Shaping a minibinder for a DUF7704 protein

How do you grip a helical surface where tyrosines sit among aliphatic side chains and positive charges? A tyrosine offers both a ring to cover and a hydroxyl to satisfy, so a binder must balance greasy contacts against polar ones. That is the problem posed by our target, a DUF7704 domain-containing protein from leotiomyceta.

Here is the target: MTVRQPQVAKVYKYFFLYIEPISTVVGAYYSSLQQQTYLDLTHATSSPQNGIPISTQIVLMQLSNLYLCFAINEALVLRASSELMVWRTLLICLLIADFGHLYSVNALGWNIYWNVLRWNAIDWGNIAFVYVGATMRICFLSGLGVGPSTGPAVRRSTRRKRPSSRITG

And here is the starting minibinder, 70 residues long: ETVEEKVEEAEEEYEEIAKIAISILEFAPALGPDSPAAELLTLVGSALLILATIDYEDELEEIEEEAREQ

Here is the predicted structure of the unmutated complex.
Amino acid sequence: MTVRQPQVAKVYKYFFLYIEPISTVVGAYYSSLQQQTYLDLTHATSSPQNGIPISTQIVLMQLSNLYLCFAINEALVLRASSELMVWRTLLICLLIADFGHLYSVNALGWNIYWNVLRWNAIDWGNIAFVYVGATMRICFLSGLGVGPSTGPAVRRSTRRKRPSSRITG
Amino acid sequence: ETVEEKVEEAEEEYEEIAKIAISILEFAPALGPDSPAAELLTLVGSALLILATIDYEDELEEIEEEAREQ
Repeated sequence: MTVRQPQVAKVYKYFFLYIEPISTVVGAYYSSLQQQTYLDLTHATSSPQNGIPISTQIVLMQLSNLYLCFAINEALVLRASSELMVWRTLLICLLIADFGHLYSVNALGWNIYWNVLRWNAIDWGNIAFVYVGATMRICFLSGLGVGPSTGPAVRRSTRRKRPSSRITG
Repeated sequence: ETVEEKVEEAEEEYEEIAKIAISILEFAPALGPDSPAAELLTLVGSALLILATIDYEDELEEIEEEAREQ
């Protein structure tokens, strides 16, 4: 018996299994391979101008490694599980991480969280995309568009072909 | 649903995502083949294609197992 995915709206599957993992790998790319750009966009005034200190390079590489680990875990663990409880548990952990990530930019001032006209490319990633992800997780955890995990012999015969009216064969 | 109908649906879903991924990969060199923008689009297109392939192969395996159990 093949393990089946939980009954969830397709928007959750596309976001959690494709969009967010790929976006997180993009973050890992910048943190590891475009470190000067990453620092310039984060806070231009404090960005180093004569080479990035080795300690900062190491911290950014470690961040990139954790981004990659996060992306792989989200993309593959959710694909591997038929249990709604596994999904809920992972998404709770990620929701906690969302708040930690949002707090991490607090040193830029309170206006960074809503001054959308002044956001650069990394602010859209660190703030706007995290708002979207947190919203998606809250909606999922509240049950919106989520069906119960069915027992053994999960039936999916109507998940794709569900006309509004009955069609007899 | 027949096995053939399930396979066709899996192929359609894969093809939709794969077309987007291939379009991204074909466009990336236009930004300068060694530029960071081209590297980024190549990464995104490749990741998208890999994930779509994983999902397609998993769906085919599920269909085969269901057919074997009748």

Every structure and binding outcome that follows is computed, and none is measured.

At the outset, the binder's second helix lays Leu40, Leu43, Val44, Ala47, Leu48 and Leu51 along the target between Tyr18 and Tyr30. Flanking them, binder Glu39 hydrogen-bonds to target Tyr29, and binder Asp55 forms a salt bridge with target Arg79. Each mutant is made from the best design so far, which we call the current lead.

Mutant 1. We begin with E13V/L51V/A52G. Binder Leu51 rests against target Tyr18, Ile22 and Arg79, while binder Glu13, in the first helix, grazes target Tyr14, and Ala52 grazes Tyr18. Predicted binding is weaker. The binder docks differently, with Val13 against both tyrosines and Val51 no longer reaching Arg79. Trimming two neighboring side chains may loosen the fit, but we cannot single out a cause.

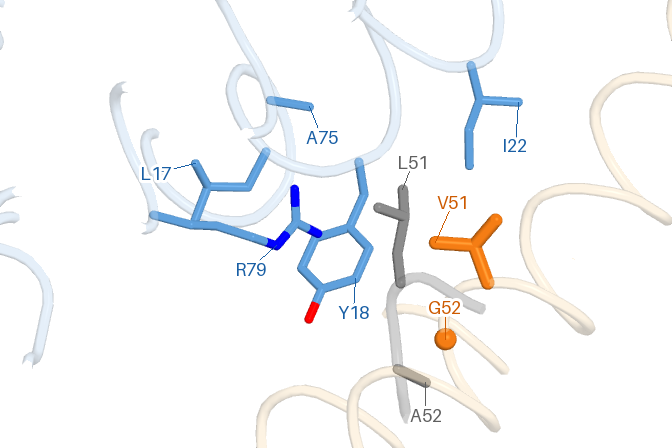
L51V and A52G near target Tyr18, Ile22 and Arg79, with old side chains gray, new ones orange and target residues blue. Only one of the repeated predictions is pictured each time, with dashes for its possible hydrogen bonds; the description keeps to bonds found in a majority of the models.

Mutant 2. In A37F/A47G, both in the second helix, binder Ala37 has no steady partner and Ala47 sits against target Ile22. The pair is predicted to weaken binding. Phe37 finds no partner either, Gly47 only brushes Ile22, and the binder shifts, parting its Pro36 from target Gln34 and its Leu48 from target Tyr18. In this pose, nothing seems to repay the lost packing.

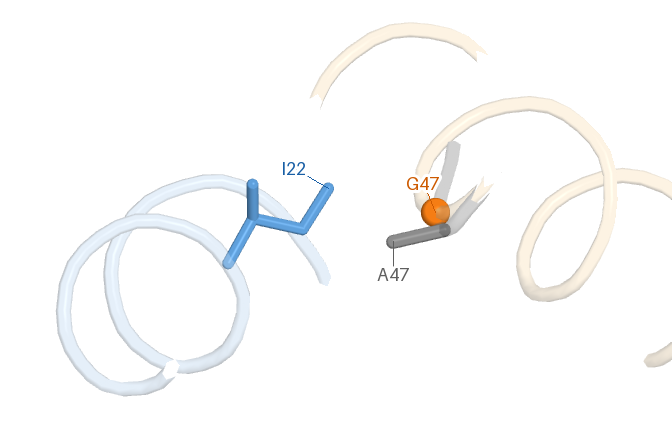
A47G beside target Ile22.

Mutant 3. Now consider I17V/E39K. Binder Ile17 leans on target Tyr18 from the first helix, and binder Glu39 both packs and hydrogen-bonds with target Tyr29. Predicted binding is much weaker. Each new side chain keeps only a glancing contact, and the shifted binder loses its hold on target Gln34. Either mutation could be responsible.

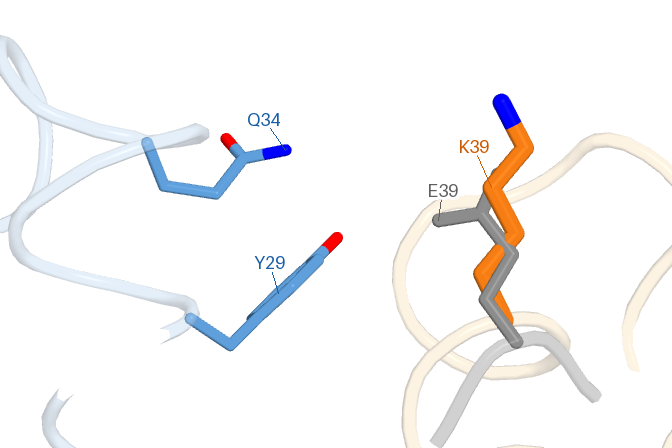
E39K with target Tyr29 and Gln34.

Mutant 4. E11V/A37L/E39K again replaces the partner of target Tyr29, along with binder Glu11 and Ala37, which make no lasting contact. This is predicted to weaken binding greatly. Val11 and Leu37 stay unengaged, the pose moves, and Lys39 hardly meets Tyr29. Suspicion now falls on the lost hydrogen bond.

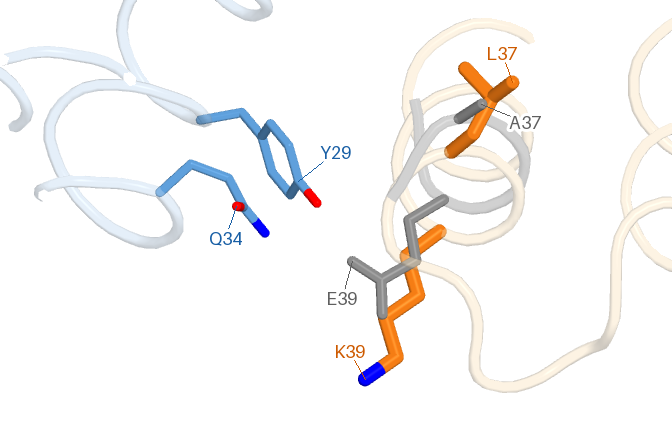
E39K and A37L, shown with target Tyr29 and Gln34.

Mutant 5. A37F/E39K changes just the binder's unengaged Ala37 and its Glu39, bonded to target Tyr29. Once more, predicted binding is far weaker. The pose shifts, Phe37 gains nothing steady, and Lys39 merely skims Tyr29. Three large losses share E39K, which suggests that the glutamate helps anchor the starting pose.

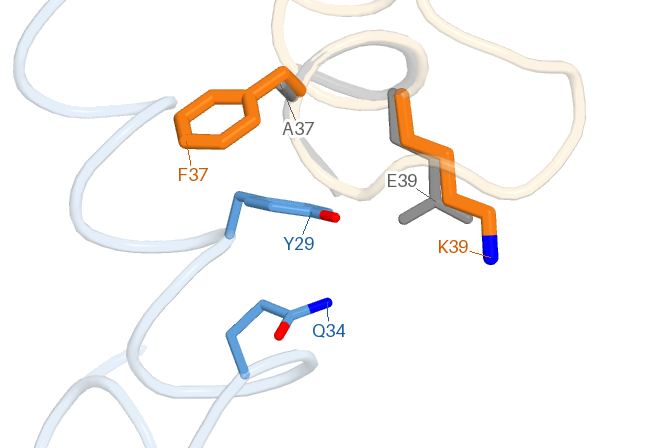
E39K and A37F, shown with target Tyr29 and Gln34.

Mutant 6. With E5L/L48V we turn to binder Leu48, which lies against target Tyr18 and Ile22; binder Glu5 is outside the interface. Predicted binding comes out weaker. Val48 keeps both partners and adds target Ile19, but in a different docking arrangement. The contacts alone do not explain the loss.

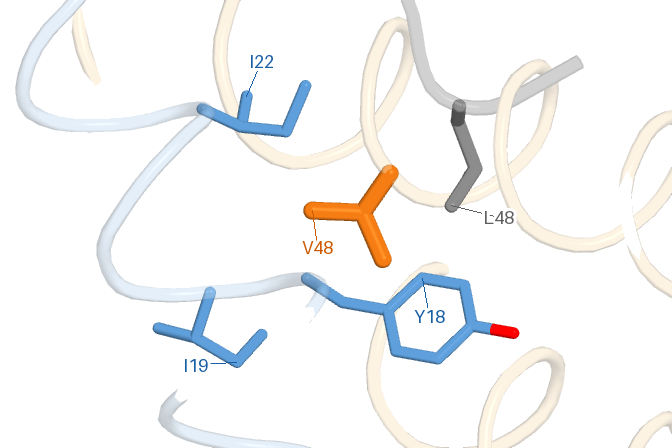
L48V among target Tyr18, Ile19 and Ile22.

Mutant 7. E9Q/L48Y puts an aromatic ring at that same contact with target Tyr18 and Ile22, and changes binder Glu9, which has no partner. The prediction is for much weaker binding. Tyr48 still touches both residues, but the binder is displaced. Plausibly, a bulky ring with a polar tip fits poorly here.

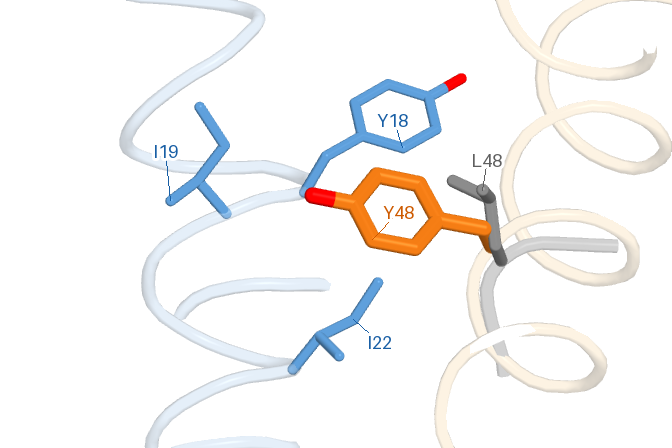
L48Y among target Tyr18, Ile19 and Ile22.

Mutant 8. In L51H/E62R, we replace binder Leu51, which contacts target Tyr18, Ile22 and Arg79, and binder Glu62, which pairs with target Arg4. Predicted binding is far weaker, so the starting design remains the current lead. The mutant cannot be placed reliably, leaving no new contacts to read. A polar histidine on a greasy patch could hurt, as could an arginine facing another arginine.

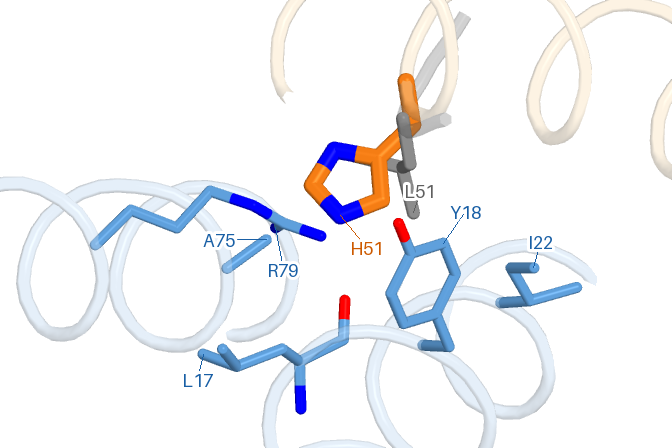
L51H near target Tyr18, Ile22 and Arg79, with the mutant laid onto the earlier design's pose.

Mutant 9. Next comes L40P/E69A. Binder Leu40, early in the second helix, spans target Val26, Tyr29 and Tyr30, while binder Glu69 has no steady contact. Predicted binding is stronger, and this becomes the current lead. Pro40 touches only Tyr30, and the binder resettles, giving up its Pro36 contact with target Gln34 and its Glu39 bond to Tyr29. In exchange, binder Glu13 and Glu16 form salt bridges with target Lys13 and Lys10, respectively, and Glu16 hydrogen-bonds to target Tyr14. Proline is often tolerated near the start of a helix, and here it may favor a pose that brings the first helix into play.

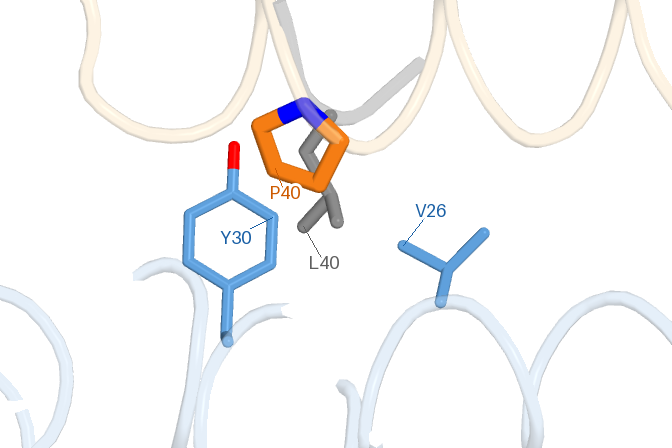
L40P beside target Val26 and Tyr30, with the old binder laid onto the new pose.

Mutant 10. P36E/L48I alters binder Pro36, a loop residue now against target Leu41, and binder Leu48, now against target Tyr18, Ile19 and Ile22. Together they are predicted to strengthen binding, and both carry forward. Glu36 keeps Leu41 and hydrogen-bonds to the backbone of target Ala121, while Ile48 retains all three partners. Binder Ile20 gains target Tyr14, though binder Val44 loses Ile22. The new bond may help, as may isoleucine's branched shape.

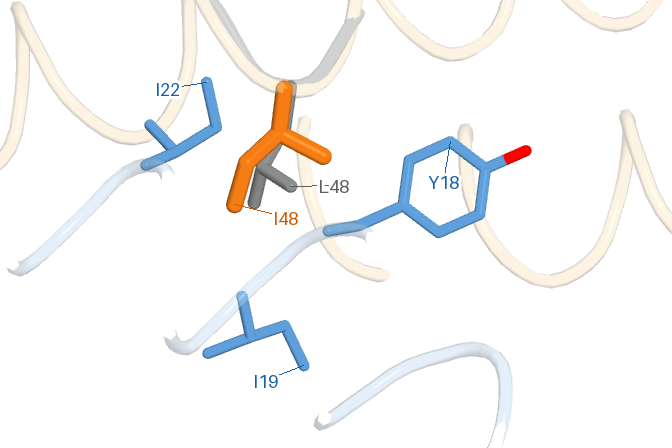
L48I among target Tyr18, Ile19 and Ile22, with the old binder laid onto the new pose.

Mutant 11. Take E4F/I17L/L51A. Binder Glu4 has no partner, Ile17 meets target Tyr14 and Tyr18, and Leu51 meets target Tyr18 and Ile22. Predicted binding is about the same, and we keep the current lead. Phe4 stays unengaged, Leu17 holds both tyrosines, and Ala51 keeps only Tyr18, which binder Ile48 loses as the pose shifts. Leucine's full bulk at position 51 seems dispensable in this setting.

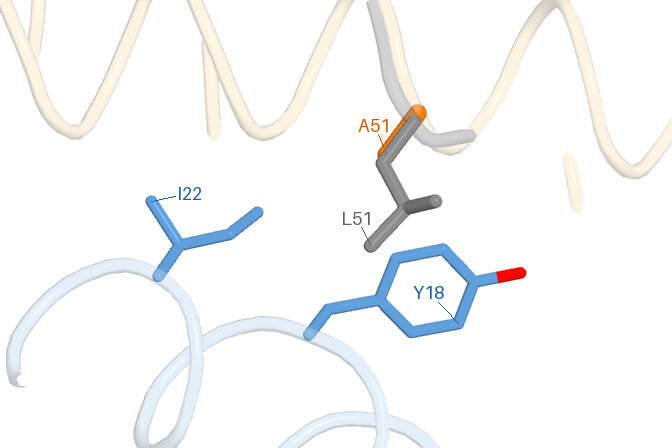
L51A beside target Tyr18 and Ile22, with the old binder laid onto the new pose.

Mutant 12. Before A37F/V44I/A47G, binder Ala37 just brushes target Ala121, Val44 lies on target Ser23 and Val26, and Ala47 on target Ile22. The trio is predicted to strengthen binding, giving a new current lead. Phe37 settles against target Asn120, Ala121 and Trp124, Ile44 keeps valine's partners, and Gly47 scarcely reaches Ile22. Binder Ala52 gains target Tyr18, and binder Glu36 leaves target Leu41. Recall that A37F/A47G weakens predicted binding in mutant 2. The difference may be that the ring now has a surface within reach, although V44I could also contribute.

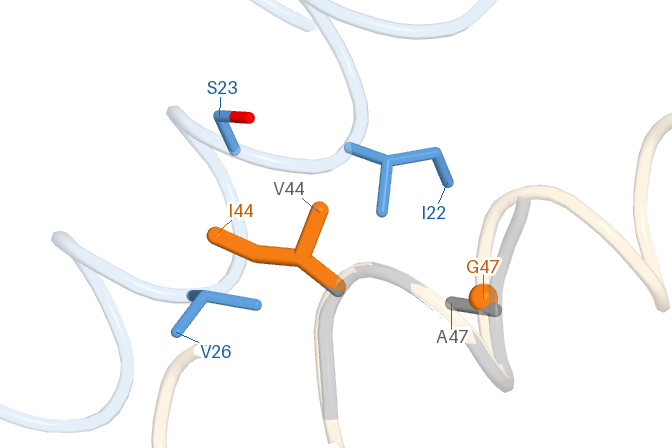
V44I and A47G along target Ile22, Ser23 and Val26.

Mutant 13. We return to I17V/E39K, with binder Ile17 on target Tyr14 and Tyr18, and binder Glu39 now hydrogen-bonded to target Tyr30. Predicted binding is essentially unchanged, and the current lead stands. Val17 keeps both tyrosines and Lys39 packs and hydrogen-bonds with target Tyr29, though binder Ala52 slips off Tyr18. Compared with mutant 3, this pose apparently gives lysine a workable partner.

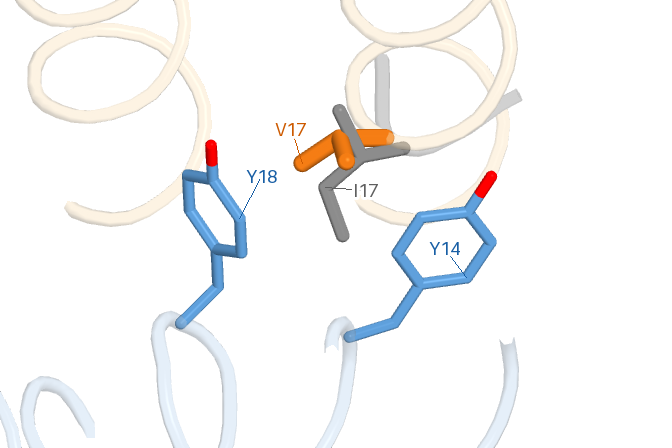
I17V beside target Tyr14 and Tyr18.

Mutant 14. L43K/E59D changes binder Leu43, which covers target Val26 and Tyr29, and binder Glu59, which grazes target Thr2. Predicted binding is much weaker. Lys43 keeps Tyr29 but loses Val26, and Asp59 has no stable contact. Binder Leu51 and Ala52 also lose target Arg79 and Tyr18, respectively. The likeliest cost is placing a charge where leucine covered a nonpolar surface.

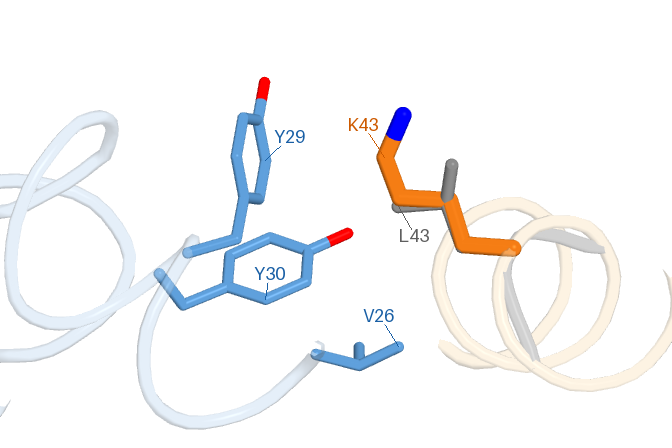
L43K with target Val26, Tyr29 and Tyr30.

Mutant 15. E39K/L49Y replaces binder Glu39, bonded to target Tyr30, and binder Leu49, which makes no steady target contact. There is little change in predicted binding, and neither mutation is kept. Lys39 again packs and hydrogen-bonds with target Tyr29, while Tyr49 stays out of the interface. One tyrosine seems to substitute for the other as a partner for position 39.

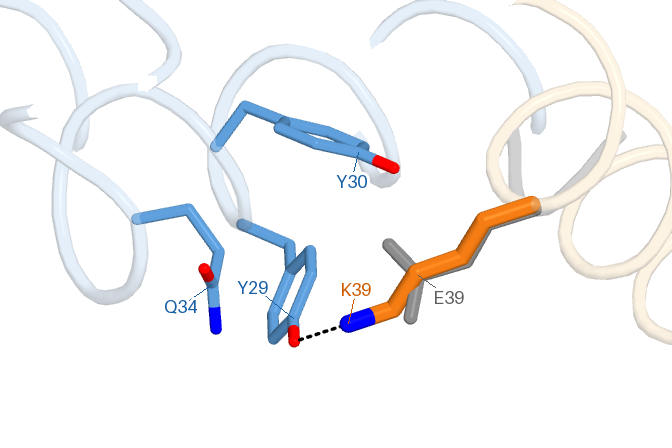
E39K with target Tyr29, Tyr30 and Gln34.

Mutant 16. E36P/P40L restores two starting residues. Binder Glu36 contacts target Asn120 and Ala121, bonding to the latter's backbone, and binder Pro40 rests on target Tyr30. The reversal is predicted to weaken binding, so the current lead stays. Leu40 still meets Tyr30, but Pro36 loses both partners and only skims that tyrosine. Losing the loop's attachment is a plausible cause, though the two mutations are not separated here.

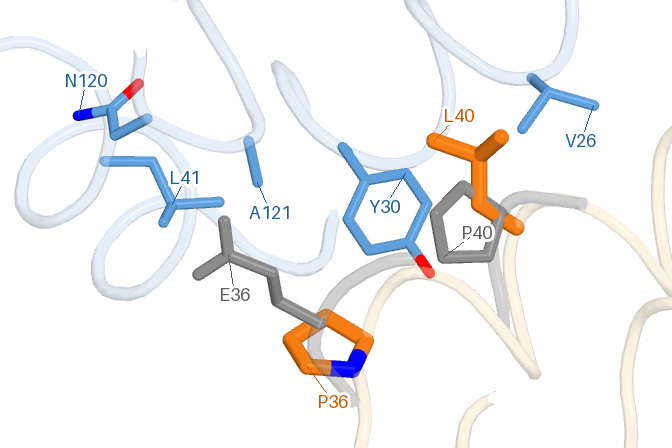
E36P and P40L with target Tyr30, Asn120 and Ala121.

The best design overall is therefore mutant 12, which carries P36E/A37F/L40P/V44I/A47G/L48I/E69A and has far stronger predicted binding than the start, with a confidently modelled interface.

Its sequence is: ETVEEKVEEAEEEYEEIAKIAISILEFAPALGPDSEFAEPLTLIGSGILILATIDYEDELEEIEEEARAQ

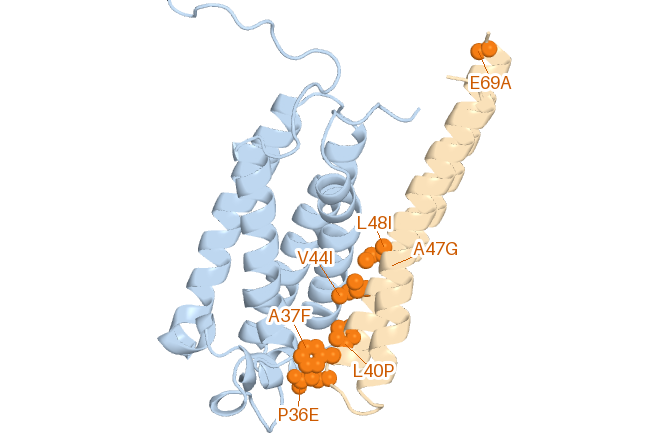
The final complex, with the target pale blue, the binder pale orange, and side chains that differ from the start as orange spheres.

So what does this target want? The predictions favor an aliphatic stripe, binder Leu43, Ile44, Ile48 and Leu51, along the target between Tyr18 and Tyr29. At one end, they favor binder Pro40 against target Tyr30, Glu36 bonded to the backbone of target Ala121, and an aromatic Phe37 against target Trp124. At the other, binder Asp55, never varied here, holds target Tyr18 and Arg79. The first helix supplies acidic Glu13 and Glu16 for the target's lysines, and nonpolar side chains at 17 and 20 for target Tyr14.

The predictions argue against a charge at binder position 43, tyrosine or valine at 48, and histidine at 51 combined with arginine at 62, although each comes from a mutant with more than one change. Elsewhere, context matters: lysine at 39 appears costly in the starting pose yet tolerated in the final one, and phenylalanine at 37 is favored only in a design where it reaches the target.